# Designing a minibinder against a Streptomyces CdiI-domain protein

A binder for this site must cover exposed hydrophobic side chains on several helices while accommodating the acidic and basic residues scattered among them. The target is a CdiI immunity protein domain-containing protein from Streptomyces, and the binder is a 91-residue, four-helix minibinder. All structures and binding effects here are computed, and none comes from experiment.

Target sequence: MPETAIGGWLTVLADHLKRSIEEGDVPEPSSPQTHWEWHARFPETAQLLGGWFSQDIVDEFPDHDAAVSDYATTTHPQLVARLVGELHELLALPCLDEGDYALAAAELGMEVGPPEPFSHGAWFQSVATALSST

Starting binder: SEMKRLVKLGKERLGYYLTRLPGITDEDIAKLADDLKAMGDSEEANDMEAVADFIEELVKKYAPEASKKEIAMVRSGFLSTMEAMKELQNQ

Backbone model:
């Protein structure tokens, strides 16, 4: 199986896991380095941020909560669940600080920043929490 | 290449999440790896969502105290990696 097929990649992951426990070392995941890597890693986050928080769209909603609610009601539930997982991953990346969350948001297409008094990180957490209960 | 970068980033991402699951031992990780490889060799490995469900069941098996957050991170990490690889192959 080639490593680019699901089955082949599962073998790559399995071999990596065994090597990691044999060596006693599990490297921390690196942050995305390019525009393409950011979008490959956080595609549903990019969909939300670019689709609902662009300058062209934001005026359709009275506030950020209304925009997030519209995303959640018009997006398949399994994709909403994937967004929640992505936000958790983003917030768990080691070595990212609040400035990095602002840059990640911009890279993923957010043109309208979080509502006051939210920082980007706090807002990502609030969205993940809100959408986890739906 | 972008494809080799995707493969590498995905395995490091999932490897990190899986090895940090609560209560998981090196013996559990080795068994989980064997189960992943066996699934990878099966005919069922053609269905991305079915494999995602299988991985979630492995997490519950070897780390029954795993949180919904930890499960969501593993699941989203797998699915986003596979979809990125599929998209790149179609270009």
């Amino acid at each position: 199986m080639p490593e680019t097929a699901i089955g082949g990649w599962l073998t790559v992951l399995a071999d990596h896991l065994k090597r990691s426990i044999e060596e006693g070392d599990v490297p921390e995941p690196s942050s995305p380095q390019t525009h393409w890597e950011w979008h490959a890693r956080f595609p549903e986050t990019a969909q939300l941020l670019g689709g609902w928080f662009s300058q062209d769209i934001v005026d359709e909603f009275p506030d950020h909560d209304a925009a997030v609610s519209d995303y959640a009601t018009t997006t398949h539930p399994q994709l909403v669940a994937r967004l929640v997982g992505e936000l958790h991953e983003l917030l768990a990346l080691p070595c990212l600080d609040e400035g990095d969350y602002a840059l990640a948001a911009a890279e993923l297409g957010m043109e309208v920043g979080p509502p006051e008094p939210f920082s980007h990180g706090a807002w990502f957490q609030s969205v993940a929490t809100a959408l986890s209960s739906t | 290449s972008e494809m080799k970068r995707l493969v590498k980033l995905g395995k490091e991402r999932l490897g990190y999440y899986l090895t940090r699951l609560p209560g998981i031992t090196d013996e559990d990780i080795a068994k989980l790896a064997d189960d992943l490889k066996a699934m990878g060799d099966s005919e069922e490995a053609n269905d991305m969502e079915a494999v995602a469900d299988f991985i979630e069941e492995l997490v519950k098996k070897y780390a029954p105290e795993a949180s919904k957050k930890e499960i969501a991170m593993v699941r989203s990490g797998f699915l986003s990696t596979m979809e990125a690889m599929k998209e790149l192959q179609n270009q």

Each variant is compared with the template, the best design up to that point. Substitutions are always in the binder.

## 1. Met85 to Pro

Replacing Met85 with Pro in helix 4 lowers predicted affinity. Methionine lies against target Thr4 and Trp9, whereas proline keeps no consistent contact, and binder Lys4 loses its salt bridge to target Glu3. Proline cannot donate a backbone hydrogen bond, so it may also disturb the helix.

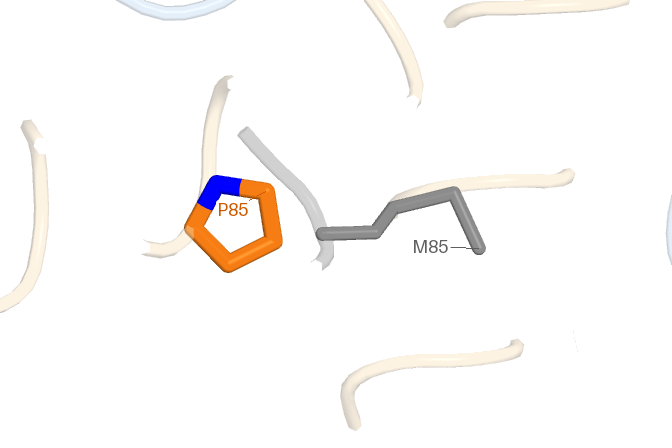
Met85 to Pro with the old binder overlaid on the new pose, old side chain gray and new orange; target residues, blue elsewhere, are too distant to be drawn. Throughout, dashed lines are the polar contacts of just the one model drawn; some don't hold up in repeat predictions, and the text doesn't count them.

## 2. Ser80 to Lys

The Ser80 to Lys variant underperforms in silico. This helix 4 serine rests on target Pro43, but lysine only grazes target Trp36. The binder shifts, and its Arg13 loses a hydrogen bond to the backbone of target Arg41. A long side chain may fit poorly here.

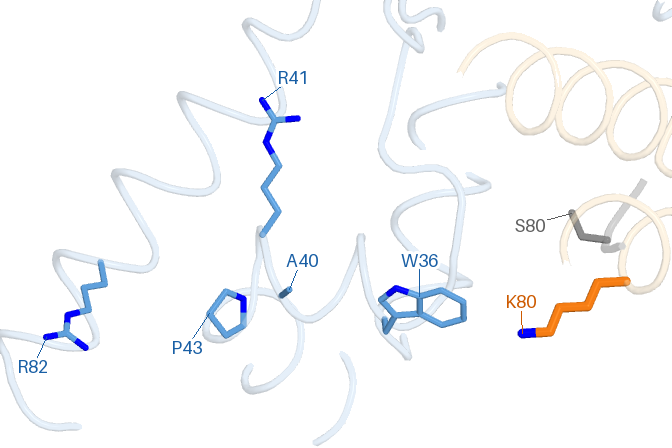
Ser80 to Lys, with target Trp36, Ala40, Arg41, Pro43 and Arg82.

## 3. Leu9 to Arg and Gly10 to Trp

Together, Leu9 to Arg and Gly10 to Trp are predicted to impair binding. In helix 1, Trp10 reaches target Trp9, Leu10 and Leu13, far beyond glycine's light touch on Trp9. However, the binder moves, position 9 trades its packing on target Glu37 for glancing contacts, and binder Arg5 swaps its Glu37 salt bridge for one with target Asp97. Either substitution could be responsible.

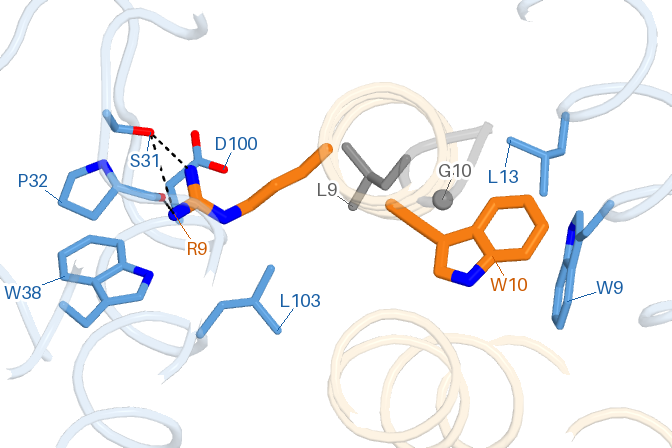
Leu9 to Arg and Gly10 to Trp, with target Trp9, Leu13, Ser31, Trp38 and Asp100.

## 4. Lys11 to Arg

Changing Lys11 to Arg in helix 1 raises predicted affinity. Both side chains lie along target Val12, Leu13 and His16, so the contacts do not explain the gain. Arginine's flat guanidinium group may cover this patch better. This variant becomes the template.

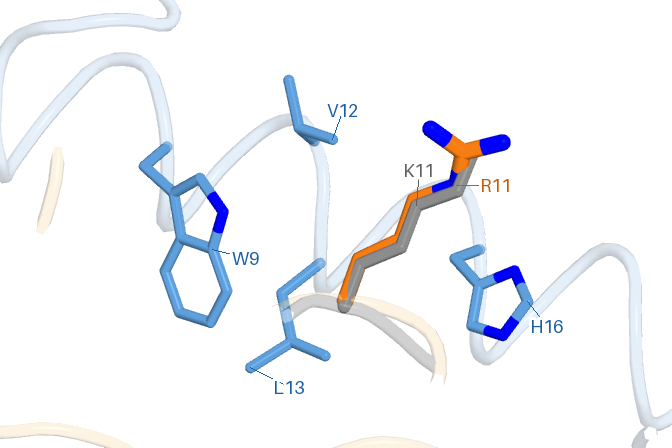
Lys11 to Arg, with target Trp9, Val12, Leu13 and His16.

## 5. Met73 to Tyr

With Met73 changed to Tyr, predicted binding is much weaker. The helix 4 methionine sits against target His88 and Glu89, but tyrosine ends up by target Trp36 and Ala40 as the binder repositions. Binder Arg5 also loses its salt bridge to target Glu37. A rigid ring probably cannot follow the surface as the flexible methionine does.

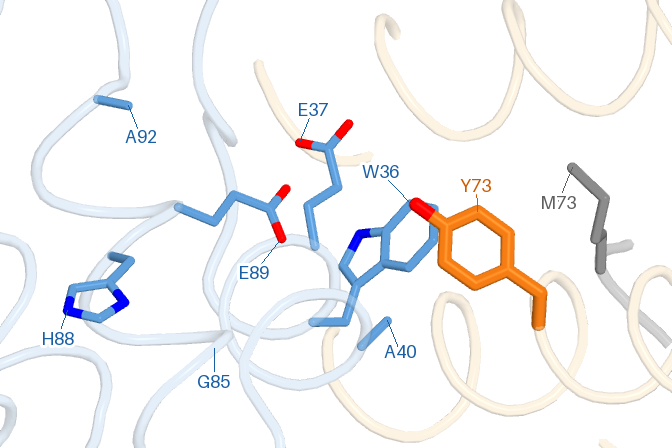
Met73 to Tyr, with target Trp36, Ala40, His88 and Glu89.

## 6. Leu6 to Val

Shortening Leu6 to Val is predicted to be harmless. Either aliphatic side chain reaches target Trp36 from helix 1, which suggests some freedom in size. The template keeps leucine.

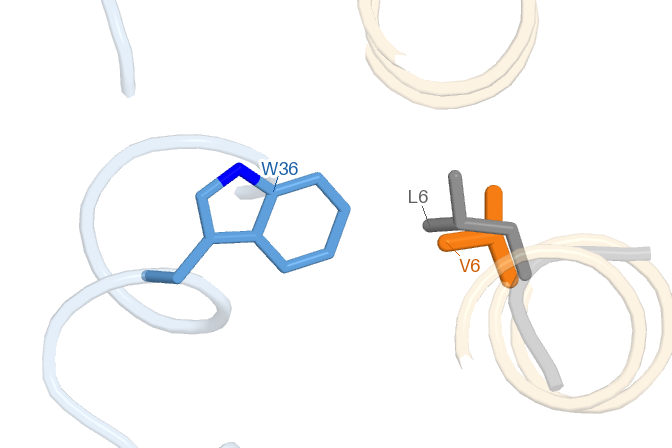
Leu6 to Val, with target Trp36.

## 7. Val51 to Thr and Ser80 to Tyr

Predicted affinity is far lower when Val51 to Thr is combined with Ser80 to Tyr. Position 51, in helix 3, still meets target Ile6 and Leu10, and position 80 still meets target Pro43, but binder Tyr17 loses its hydrogen bond to target Glu89. Threonine brings a hydroxyl to a hydrophobic patch, and tyrosine adds bulk where lysine also fared poorly. Either could be costly.

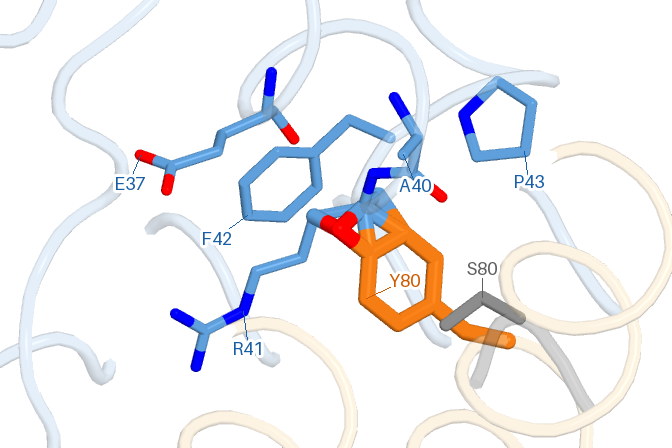
Ser80 to Tyr, with target Glu37, Ala40, Arg41, Phe42 and Pro43.

## 8. Leu32 to Gly and Lys69 to Gly

The variant carrying Leu32 to Gly and Lys69 to Gly outperforms the template by a wide margin in silico. Helix 2 gives up the faint contact of Leu32 with target Leu17, and helix 4 loses most of the contact of Lys69 with target His88. Elsewhere, binder Tyr16 gains target Pro94, while binder Ser76 loses a hydrogen bond to target Glu89.

These contacts do not account for so large a gain. Removing bulk may let the helices settle differently, but neither substitution is tested alone. Both enter the template.

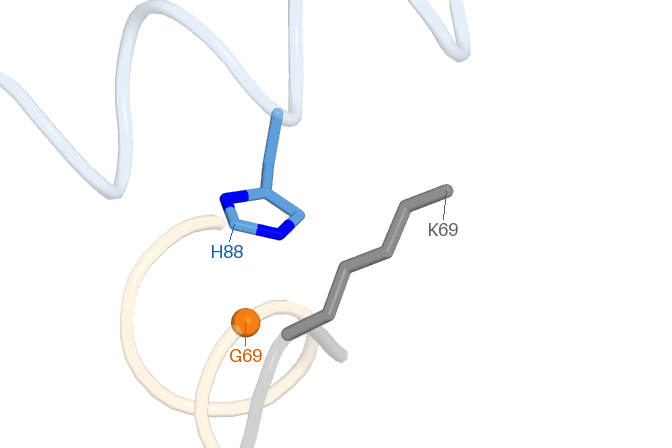
Lys69 to Gly, with target His88.

## 9. Ala72 to Leu and Gly77 to Ala

Pairing Ala72 to Leu with Gly77 to Ala, both in helix 4, is predicted to improve binding. Alanine at 72 hardly reaches the target, whereas leucine sits against target Ala81 and Val84. Ala77, like glycine, only brushes target Glu89, and binder Lys68 gains a hydrogen bond to the backbone of target Ser132. Added hydrophobic contact and a steadier helix are both plausible causes. The pair is carried forward.

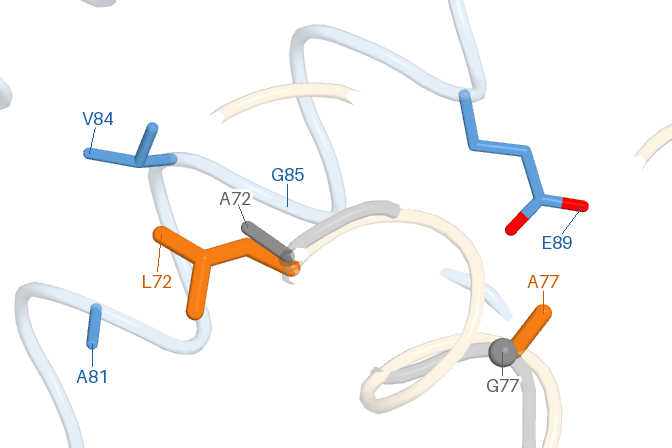
Ala72 to Leu and Gly77 to Ala, with target Ala81, Val84, Gly85 and Glu89.

## 10. Gly40 to Ala

Gly40 to Ala leaves predicted affinity about the same. The new methyl group in helix 2 firms up light contacts with target Gly7 and Leu10, while binder Ala33 loses target Leu17. There seems to be room for a methyl but little reward, and glycine stays.

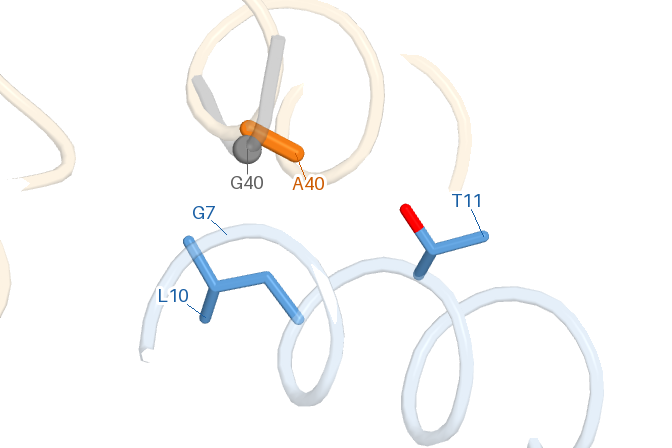
Gly40 to Ala, with target Gly7, Leu10 and Thr11.

## 11. Gly40 to Asp and Glu83 to Gln

The combination of Gly40 to Asp and Glu83 to Gln is predicted to be harmful. Asp40 forms hydrogen bonds with target Thr11 but brings negative charge near target Glu3. In helix 4, neutral Gln83 loses the salt bridge to target Arg82. Binder Val7 also parts from target Trp9. Both charge changes look unfavorable, though their effects cannot be separated.

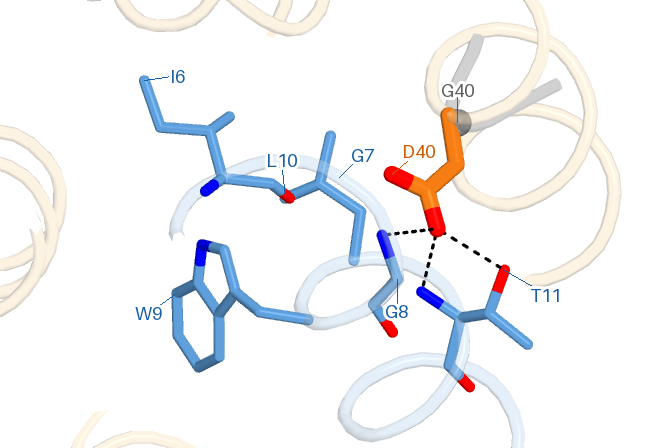
Gly40 to Asp, with target Gly7, Gly8, Leu10 and Thr11.

## 12. Arg11 to Asn and Ala77 to Phe

Introducing Arg11 to Asn with Ala77 to Phe makes little difference to predicted binding. Asn11 hydrogen-bonds with target Trp9 and His16 and removes a positive charge near target Arg19, while Phe77 lies against target Arg41 and Glu89. Binder Met3 and Leu6 lose target Thr4 and Trp36, respectively, so gains and losses may cancel. The template is unchanged.

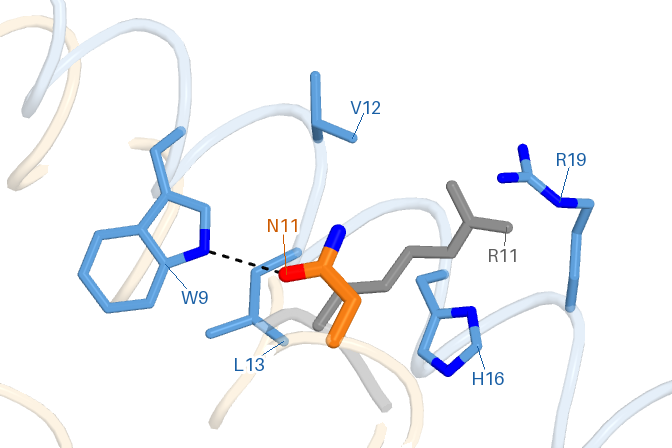
Arg11 to Asn, with target Trp9, Val12, Leu13, His16 and Arg19.

## 13. Ile29 to Val and Leu79 to Ile

Ile29 to Val and Leu79 to Ile are jointly predicted to be harmless. Position 29, in helix 2, keeps target Leu17 and Ile21, and position 79, in helix 4, keeps target Arg82. Similar aliphatic side chains apparently serve equally well. Neither is adopted.

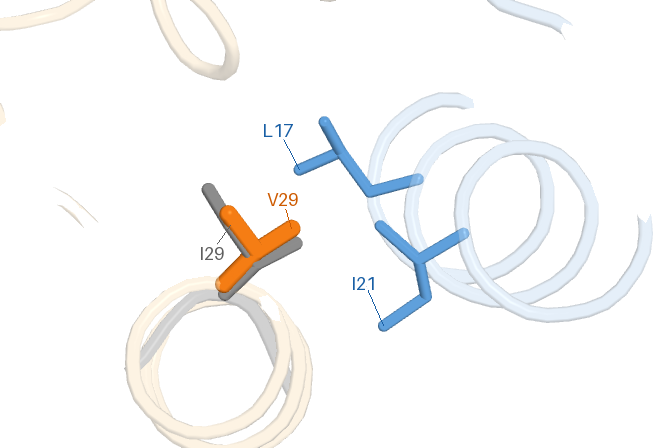
Ile29 to Val, with target Leu17 and Ile21.

## 14. Lys68 to Pro and Glu87 to Tyr

With Lys68 to Pro and Glu87 to Tyr, the variant matches the template in silico and does not replace it. These helix 4 positions lose their hydrogen bonds to target Ser132 and Trp36, respectively, although Tyr87 still rests on Trp36 and binder Leu88 joins it. The bonds may contribute little, or the new packing may compensate.

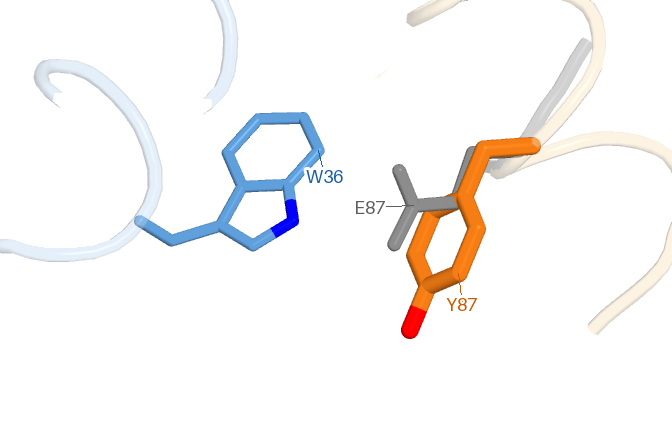
Glu87 to Tyr, with target Trp36.

## 15. Arg13 to Met

Predicted affinity holds steady when Arg13 becomes Met. In helix 1, arginine forms a salt bridge with target Glu89 but sits close to the like-charged target Arg41. Methionine gives up both, keeps target Pro29 and adds target Leu93. Relieved repulsion and hydrophobic contact may offset the lost bridge. Arginine remains in the template.

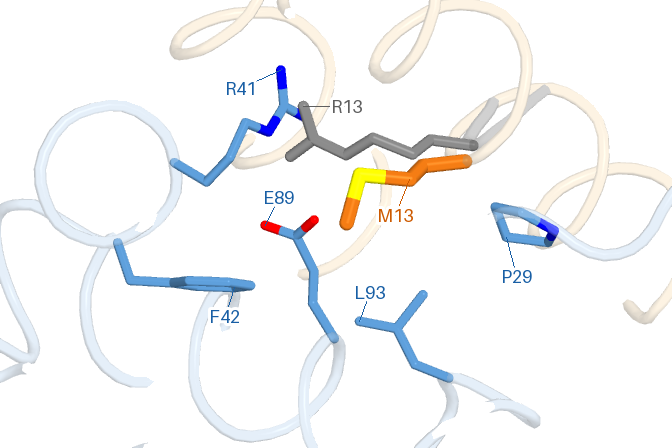
Arg13 to Met, with target Pro29, Arg41, Glu89 and Leu93.

## 16. Gly10 to Val

Substituting Gly10 to Val gives weaker predicted binding. Glycine just touches target Trp9, while valine makes no lasting target contact. Binder Met3 loses target Thr4, and binder Val7 loses target Glu3 and its backbone hydrogen bond to target Trp9. Together with the earlier tryptophan variant, this suggests that bulk here unsettles helix 1.

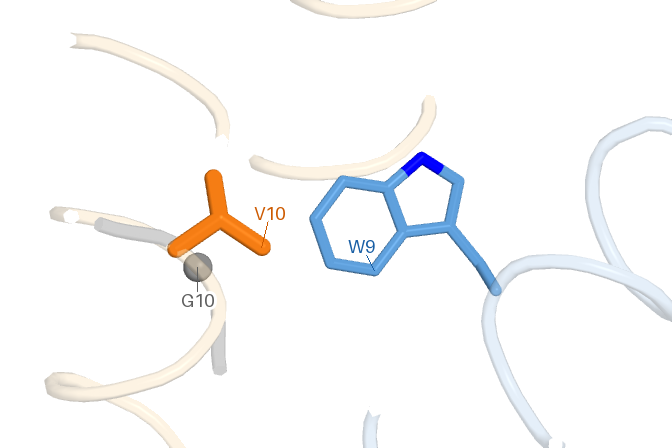
Gly10 to Val, with target Trp9.

## What the predictions favor

The best design is variant 9, which carries Lys11 to Arg, Leu32 to Gly, Lys69 to Gly, Ala72 to Leu and Gly77 to Ala. It far outperforms the starting binder in silico, and its interface is predicted with confidence.

Final binder: SEMKRLVKLGRERLGYYLTRLPGITDEDIAKGADDLKAMGDSEEANDMEAVADFIEELVKKYAPEASKGEILMVRSAFLSTMEAMKELQNQ

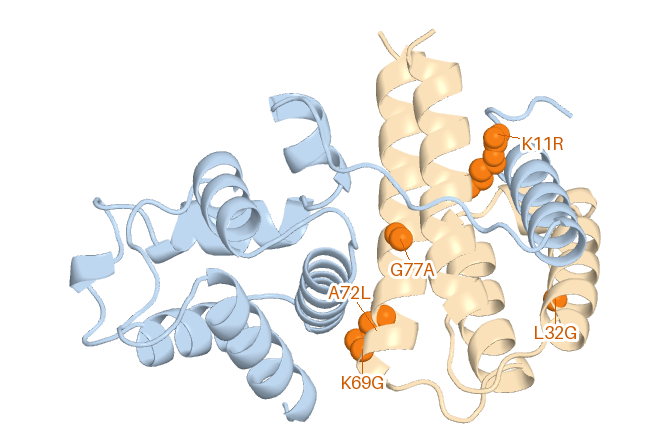
The final complex, with the target pale blue, the binder pale orange and side chains that differ from the start as orange spheres.

The modelled interface rests on hydrophobic coverage. Binder Val7, Leu14, Val51, Phe78, Met82 and Met85 surround the patch formed by target Ile6, Trp9, Leu10 and Leu13, while binder Leu18 and Ile29 cover target Leu17 and Ile21. Along helix 4, the predictions favor flexible Met73 against target His88 and Glu89, and Leu72, introduced with Ala77, against target Ala81 and Val84.

Among charged binder residues, Arg11 is preferred to lysine beside target Val12 and His16. Binder Arg5, Asp34 and Glu83 form salt bridges with target Glu37, Lys18 and Arg82, respectively, although none is tested alone. Binder position 13 accepts arginine or methionine, and positions 6, 29 and 79 tolerate conservative aliphatic changes.

Elsewhere the predictions favor small binder residues: glycine at 10, serine at 80, glycine or alanine at 40, and glycines at 32 and 69 as a pair. They argue against proline at 85, tyrosine at 73 and bulk at 10 or 80. Less certainly, since the evidence comes from paired substitutions, they discourage a polar residue at 51, an acid at 40 and loss of the charge at 83.